# A nanobody against a Mycoplasmatota ABM domain protein

The target, an ABM domain-containing protein from Mycoplasmatota (possibly one domain of it): MIFVKATTYVINPEKMKPFLDYLYVLTKKTRMLEMNLSFEYGIQEDDKVVLVERWSTEKDCQDYLRNPEFKEEIETLEKMSKKVINLYQFTTIK

The starting binder, a nanobody (VHH) of 120 residues: EVQLVESGGGLVQPGGSLRLSCTTSTSLSNVRYVGWYRQAPGKQRELVASIIRSGTASYADSMKGRFTISRDNARNTVFLEMNNLTTEDTAVYYCNALVRVSPSTYDFYWGQGTQVTVSS

The site is helical and spans two stretches of the target, Lys15 to Lys29 and Glu72 to Met80. Nonpolar and aromatic groups, including Pro18, Tyr22, Tyr24, Val25 and Met80, lie among charged ones such as Asp21, Lys28, Lys29 and Glu72. The nanobody meets them with all three CDR loops and its framework residues Tyr37 and Leu47. Numbering is sequential along each chain and follows no antibody scheme.

All structures and outcomes here are predictions from a structural model, plausible but not verified by experiment. Each mutant is compared with the running best, initially the starting binder.

## CDR3 and the surface around target Met80

Binder Tyr106 to Phe is predicted to be damaging. The tyrosine rests against target Thr76 and Lys79, whereas the mutant cannot be placed reliably on the target. Only a hydroxyl is removed, so a polar tip may suit this lysine-lined spot, though no hydrogen bond is identified.

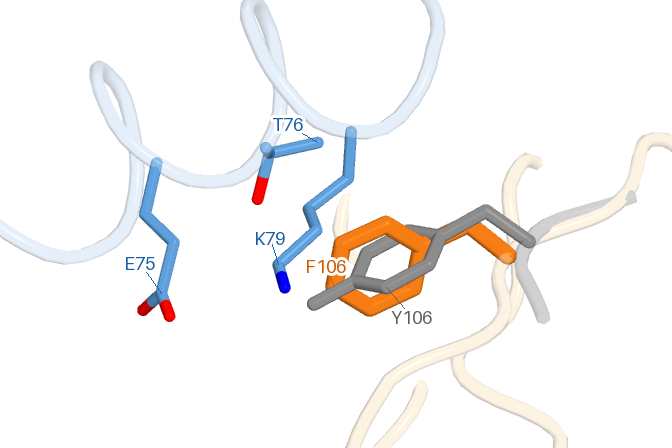
Binder Tyr106 to Phe, with the old side chain in gray, the new one in orange, and target Glu75, Thr76 and Lys79 in blue. Here and below, any dashes link polar atoms that lie close in one sampled model; the description keeps to bonds found in a majority of the models.

Binder Phe108 to Tyr is also expected to hurt. The phenylalanine contacts target Pro18 and Met80, and with tyrosine the binding arrangement becomes uncertain. A hydroxyl may be costly to bury between these nonpolar neighbors.

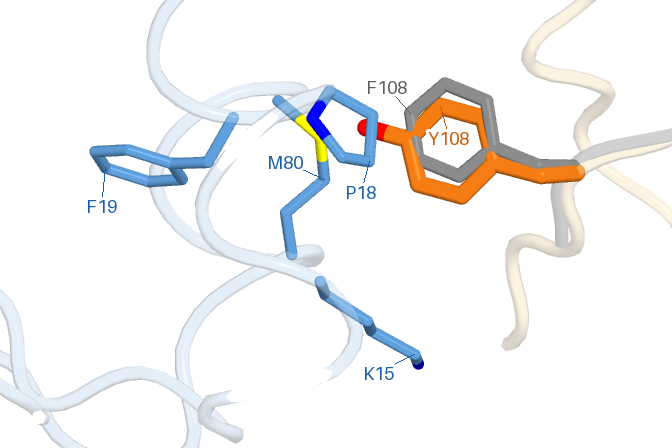
Binder Phe108 to Tyr, overlaid on the earlier design's pose, with target Lys15, Pro18, Phe19 and Met80.

Changing binder Leu98 to Met is predicted to diminish binding. Leucine sits against target Thr76 and Met80, while the mutant finds no dependable fit. Both side chains are hydrophobic, which suggests that leucine's particular shape matters.

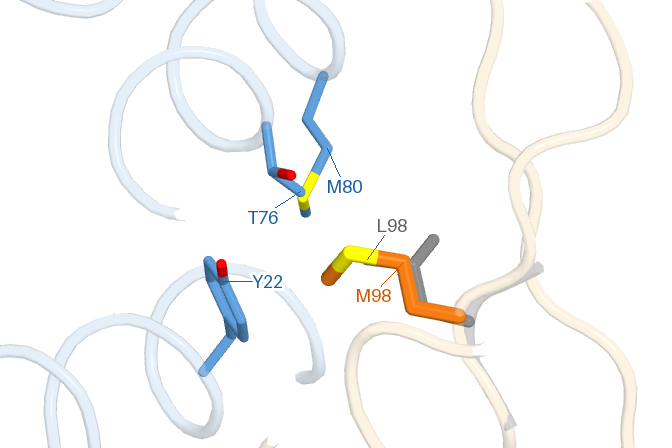
Binder Leu98 to Met, with target Tyr22, Thr76 and Met80.

## CDR2 and CDR1 across both helical stretches

Binder Ile52 to Pro is expected to hurt. Isoleucine spans the site, touching target Tyr22, Val25 and Glu73, and the proline mutant has no well-defined position. Proline has less reach and constrains the backbone, and either could disturb this part of CDR2.

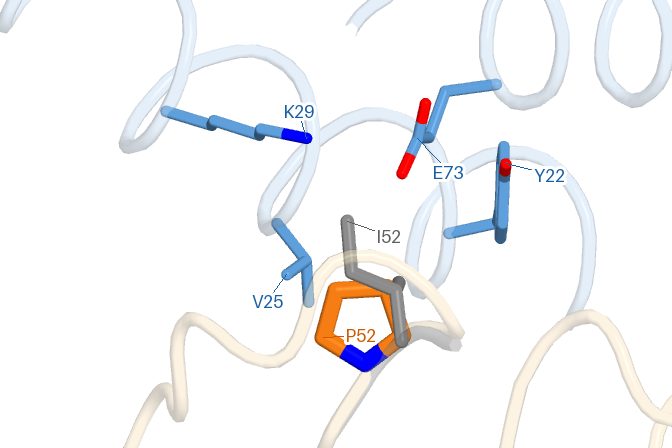
Binder Ile52 to Pro, overlaid on the earlier design's pose, with target Tyr22, Val25, Lys29 and Glu73.

For binder Arg53 to Tyr, the predicted effect is damaging. Arginine forms a salt bridge with target Glu72, which neutral tyrosine cannot do. That loss may be why the mutant fails to dock convincingly.

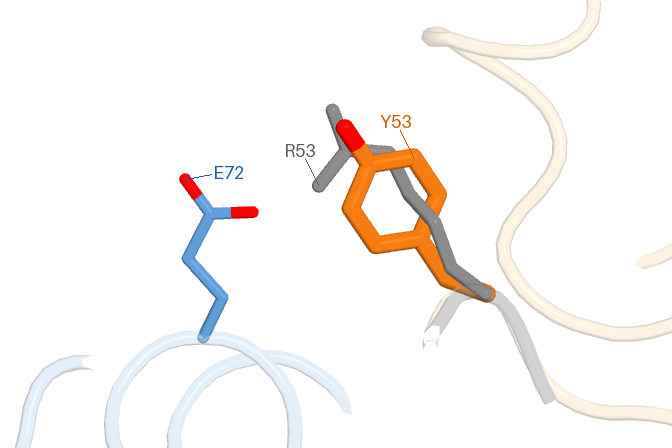
Binder Arg53 to Tyr, with target Glu72.

Binder Arg32 to Lys is predicted to diminish binding. This CDR1 arginine lies against target Glu72 and Thr76 and also makes a salt bridge to Glu72. Lysine keeps the charge, yet the complex becomes uncertain, so arginine's longer reach and flat guanidinium group probably count too.

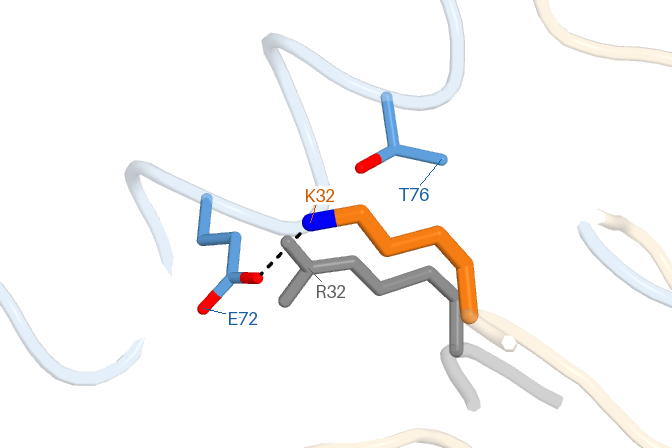
Binder Arg32 to Lys, with target Glu72 and Thr76.

Binder Thr56 to Asp is expected to hurt. Threonine touches target Val25 and Lys29, and the mutant yields no trustworthy arrangement. Aspartate could complement the lysine but has no methyl group to offer the valine, seemingly a poor trade in this design.

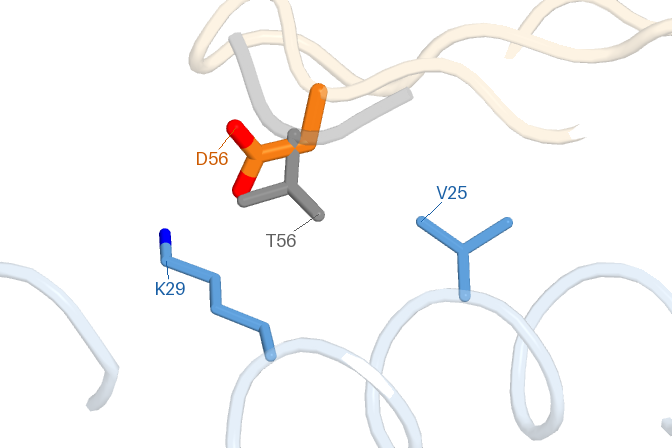
Binder Thr56 to Asp, with target Val25 and Lys29.

Binder Thr56 to Leu is likewise predicted to be damaging. Threonine's fit against target Val25 and Lys29 again gives way to an unresolved complex. Leucine may be too bulky or too nonpolar for a spot beside a charge.

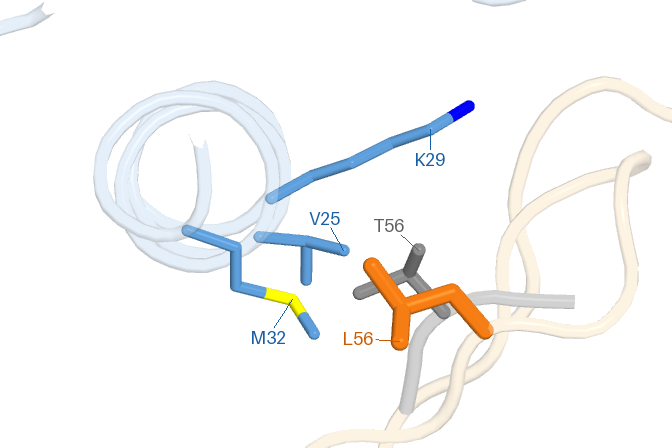
Binder Thr56 to Leu, with target Val25, Lys29 and Met32.

Changing binder Tyr33 to Lys is expected to hurt. The ring lies against target Asp21 and Tyr22, and the lysine mutant does not settle on the site. A possible charge pair with Asp21 apparently cannot replace a broad aromatic surface.

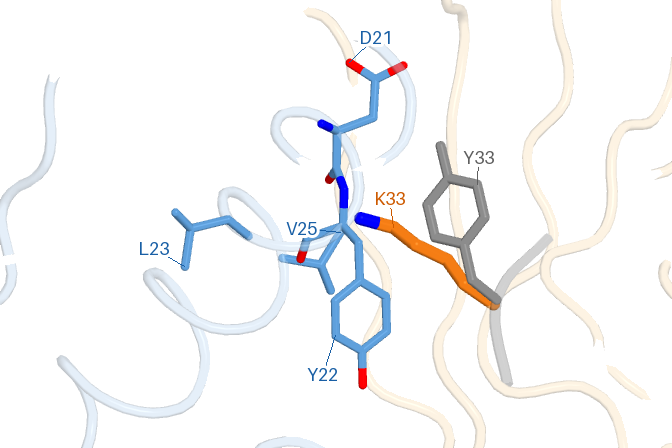
Binder Tyr33 to Lys, overlaid on the earlier design's pose, with target Asp21, Tyr22, Leu23 and Val25.

## The CDR3 loop and its rim

Binder Thr105 to Asp is predicted to be advantageous. Neither residue makes a lasting contact with the target, so the contacts do not explain the gain. An effect on loop shape or a distant attraction to target lysines is conceivable. Asp105 is carried forward in the running best.

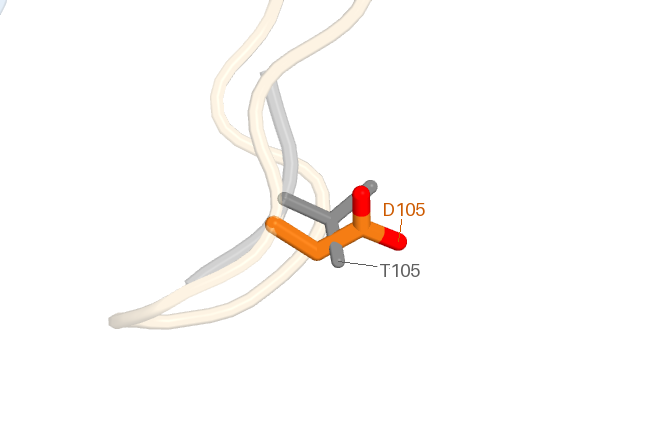
Binder Thr105 to Asp, with no target residue close enough to be drawn.

With Asp105 in place, binder Tyr106 to Phe is predicted to diminish binding sharply. Tyrosine still meets target Thr76 and Lys79, and the mutant again lacks a reliable placement. A loss in both backgrounds strengthens the inference that the hydroxyl matters.

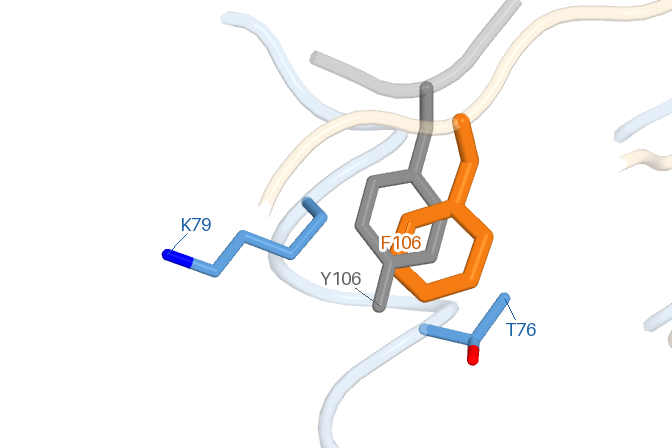
Binder Tyr106 to Phe in the Asp105 design, with target Thr76 and Lys79.

## Side-chain shape and charge in CDR2 and CDR3

Binder Ser58 to Gly is expected to hurt badly. Serine touches target Tyr24, whereas the glycine mutant has no clear binding arrangement. Removing the side chain probably leaves a gap beside the ring and may loosen the backbone.

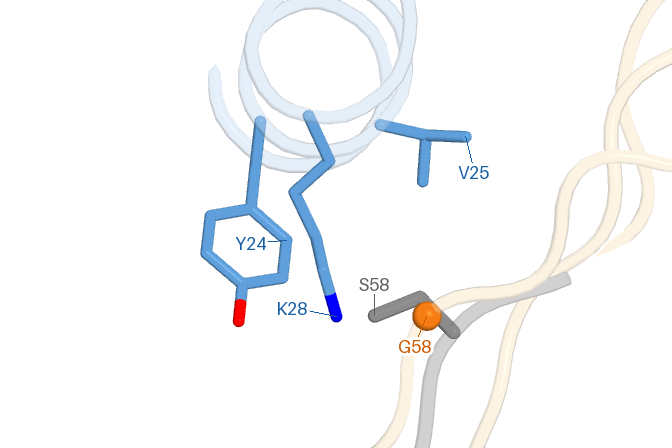
Binder Ser58 to Gly, with target Tyr24, Val25 and Lys28.

Binder Leu98 to Val is predicted to be damaging. In the running best, leucine contacts target Met80, and the shorter valine gives an uncertain complex. Since methionine also fares worse, the position seems to need leucine's combination of length and branching.

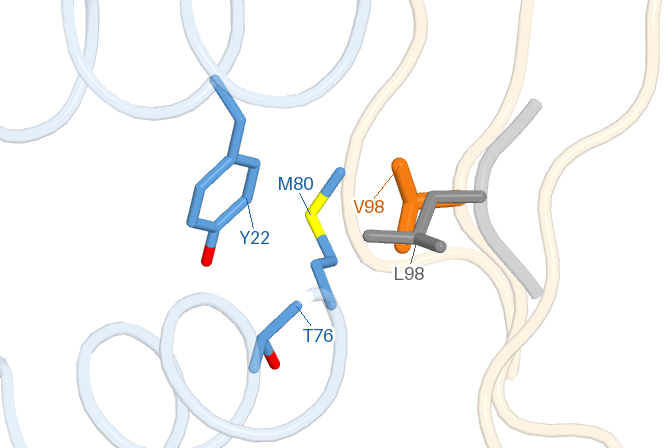
Binder Leu98 to Val, with target Tyr22, Thr76 and Met80.

For binder Arg53 to Asn, the prediction is greatly diminished binding. Short, neutral asparagine cannot keep the salt bridge to target Glu72, and the mutant's position is unresolved. Together with the tyrosine result, this points to a need for a long, positive side chain.

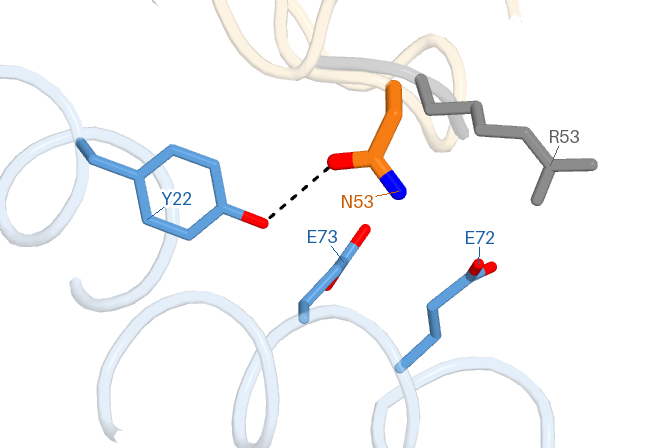
Binder Arg53 to Asn, with target Tyr22, Glu72 and Glu73.

Binder Ser58 to Val is predicted to boost binding strongly. Where serine touches only target Tyr24, valine also reaches Val25 and Lys28. Its branched hydrocarbon likely fills the space among the ring, the target valine and the lysine's nonpolar stem, which fits the large loss with glycine. Binder Leu47 loses its contact with target Asp21, but Val58 still joins Asp105 in the running best.

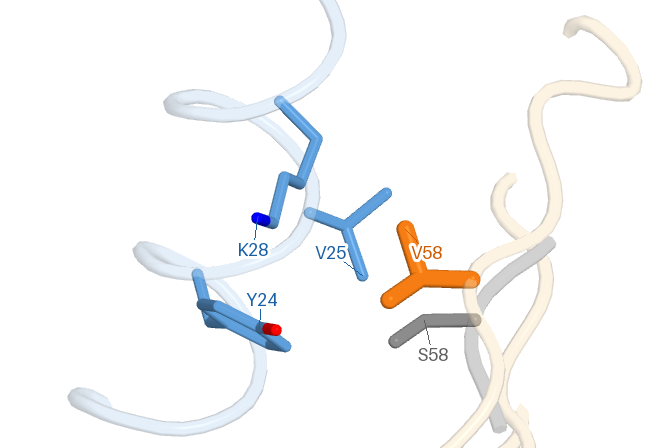
Binder Ser58 to Val, with target Tyr24, Val25 and Lys28.

## CDR2 beside target Val25, Lys28 and Lys29

In the Val58 background, binder Thr56 to Asp is predicted to be tolerated, with essentially no change. Aspartate gives up threonine's contact with target Val25, but stays against Lys29 and forms a salt bridge with it. Elsewhere, binder Ser54 loses its hydrogen bond to target Glu73, while binder Tyr37, Leu47 and Phe108 gain contacts with target Lys17, Asp21 and Lys15, respectively.

These shifts appear to cancel. The same change may cost less than before because Val58 now also covers target Val25, though Asp105 is new since then too. The running best keeps Thr56.

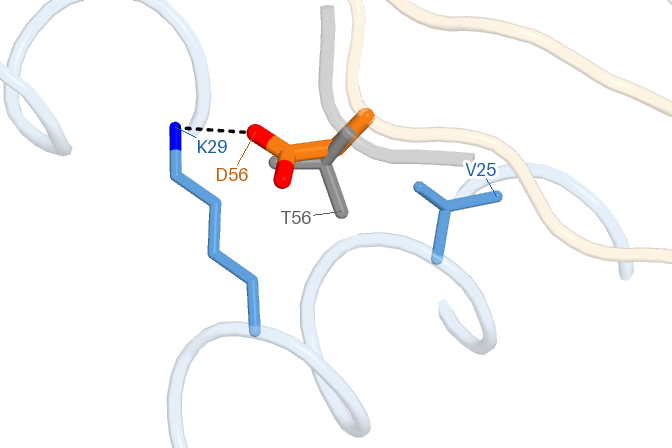
Binder Thr56 to Asp in the Val58 design, with target Val25 and Lys29.

Binder Ser50 to Arg is expected to be severely damaging. Serine only grazes target Val25, and the arginine mutant cannot be positioned with any certainty. There is probably too little room for a large, charged side chain.

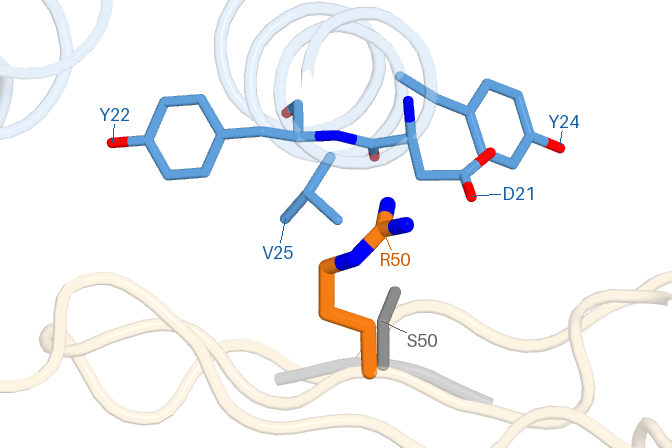
Binder Ser50 to Arg, overlaid on the earlier design's pose, with target Asp21, Tyr22, Tyr24 and Val25.

Binder Ala57 to Thr is expected to help. Alanine has no persistent target contact in the running best, while Thr57 makes a backbone hydrogen bond to target Lys28, as Ala57 does in the starting binder. Because this bond uses the main chain, the branched threonine may act by steadying the local backbone.

Binder Tyr37, Leu47 and Phe108 gain contacts with target Lys17, Asp21 and Lys15, and binder Val58 loses touch with target Lys28. The same gains appear with Asp56 without a net benefit, so they are unlikely to be the whole explanation. Thr57 is kept.

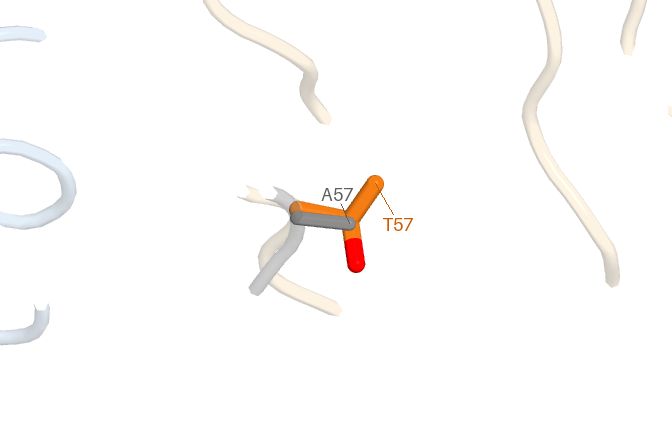
Binder Ala57 to Thr, with no target residue close enough to be drawn.

## The whole interface

The best design combines Thr105 to Asp, Ser58 to Val and Ala57 to Thr. It is predicted to bind far better than the starting nanobody, with moderate confidence in the modelled interface.

Its sequence: EVQLVESGGGLVQPGGSLRLSCTTSTSLSNVRYVGWYRQAPGKQRELVASIIRSGTTVYADSMKGRFTISRDNARNTVFLEMNNLTTEDTAVYYCNALVRVSPSDYDFYWGQGTQVTVSS

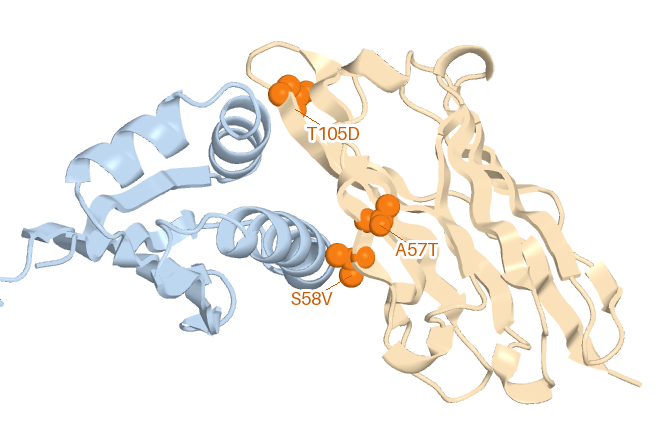
The final complex, with the target in pale blue, the binder in pale orange and the side chains that differ from the start as orange spheres.

The predictions favor closely fitted nonpolar and aromatic side chains across the helices. Binder Val58, the largest single gain, covers target Tyr24 and Val25, and binder Ile52 spans target Tyr22, Val25 and Glu73. Binder Tyr33 supplies a ring against target Asp21 and Tyr22. Target Met80 is surrounded by binder Leu98, Tyr106 and Phe108, with the hydroxyl preferred at 106 and disfavored at 108.

Among polar contacts, the predictions favor arginines at binder positions 32 and 53, both paired with target Glu72. They also favor threonine at 57, with its backbone bond to target Lys28, and aspartate at 105, for reasons that remain unclear. The final model includes hydrogen bonds from binder Tyr37 to target Asp21 and from binder Ser54 to target Lys29 and Glu73, plus a salt bridge from binder Asp107 to target Lys15. No mutant tests those three binder positions.

The predictions argue against arginine at binder position 50, proline at 52, lysine at 33, leucine at 56 and glycine at 58, and against removing the charge at 53. Aspartate at 56 is at best neutral. Even conservative swaps at 32, 98, 106 and 108 are expected to hurt, suggesting that this site selects for exact side-chain shape as well as general chemistry.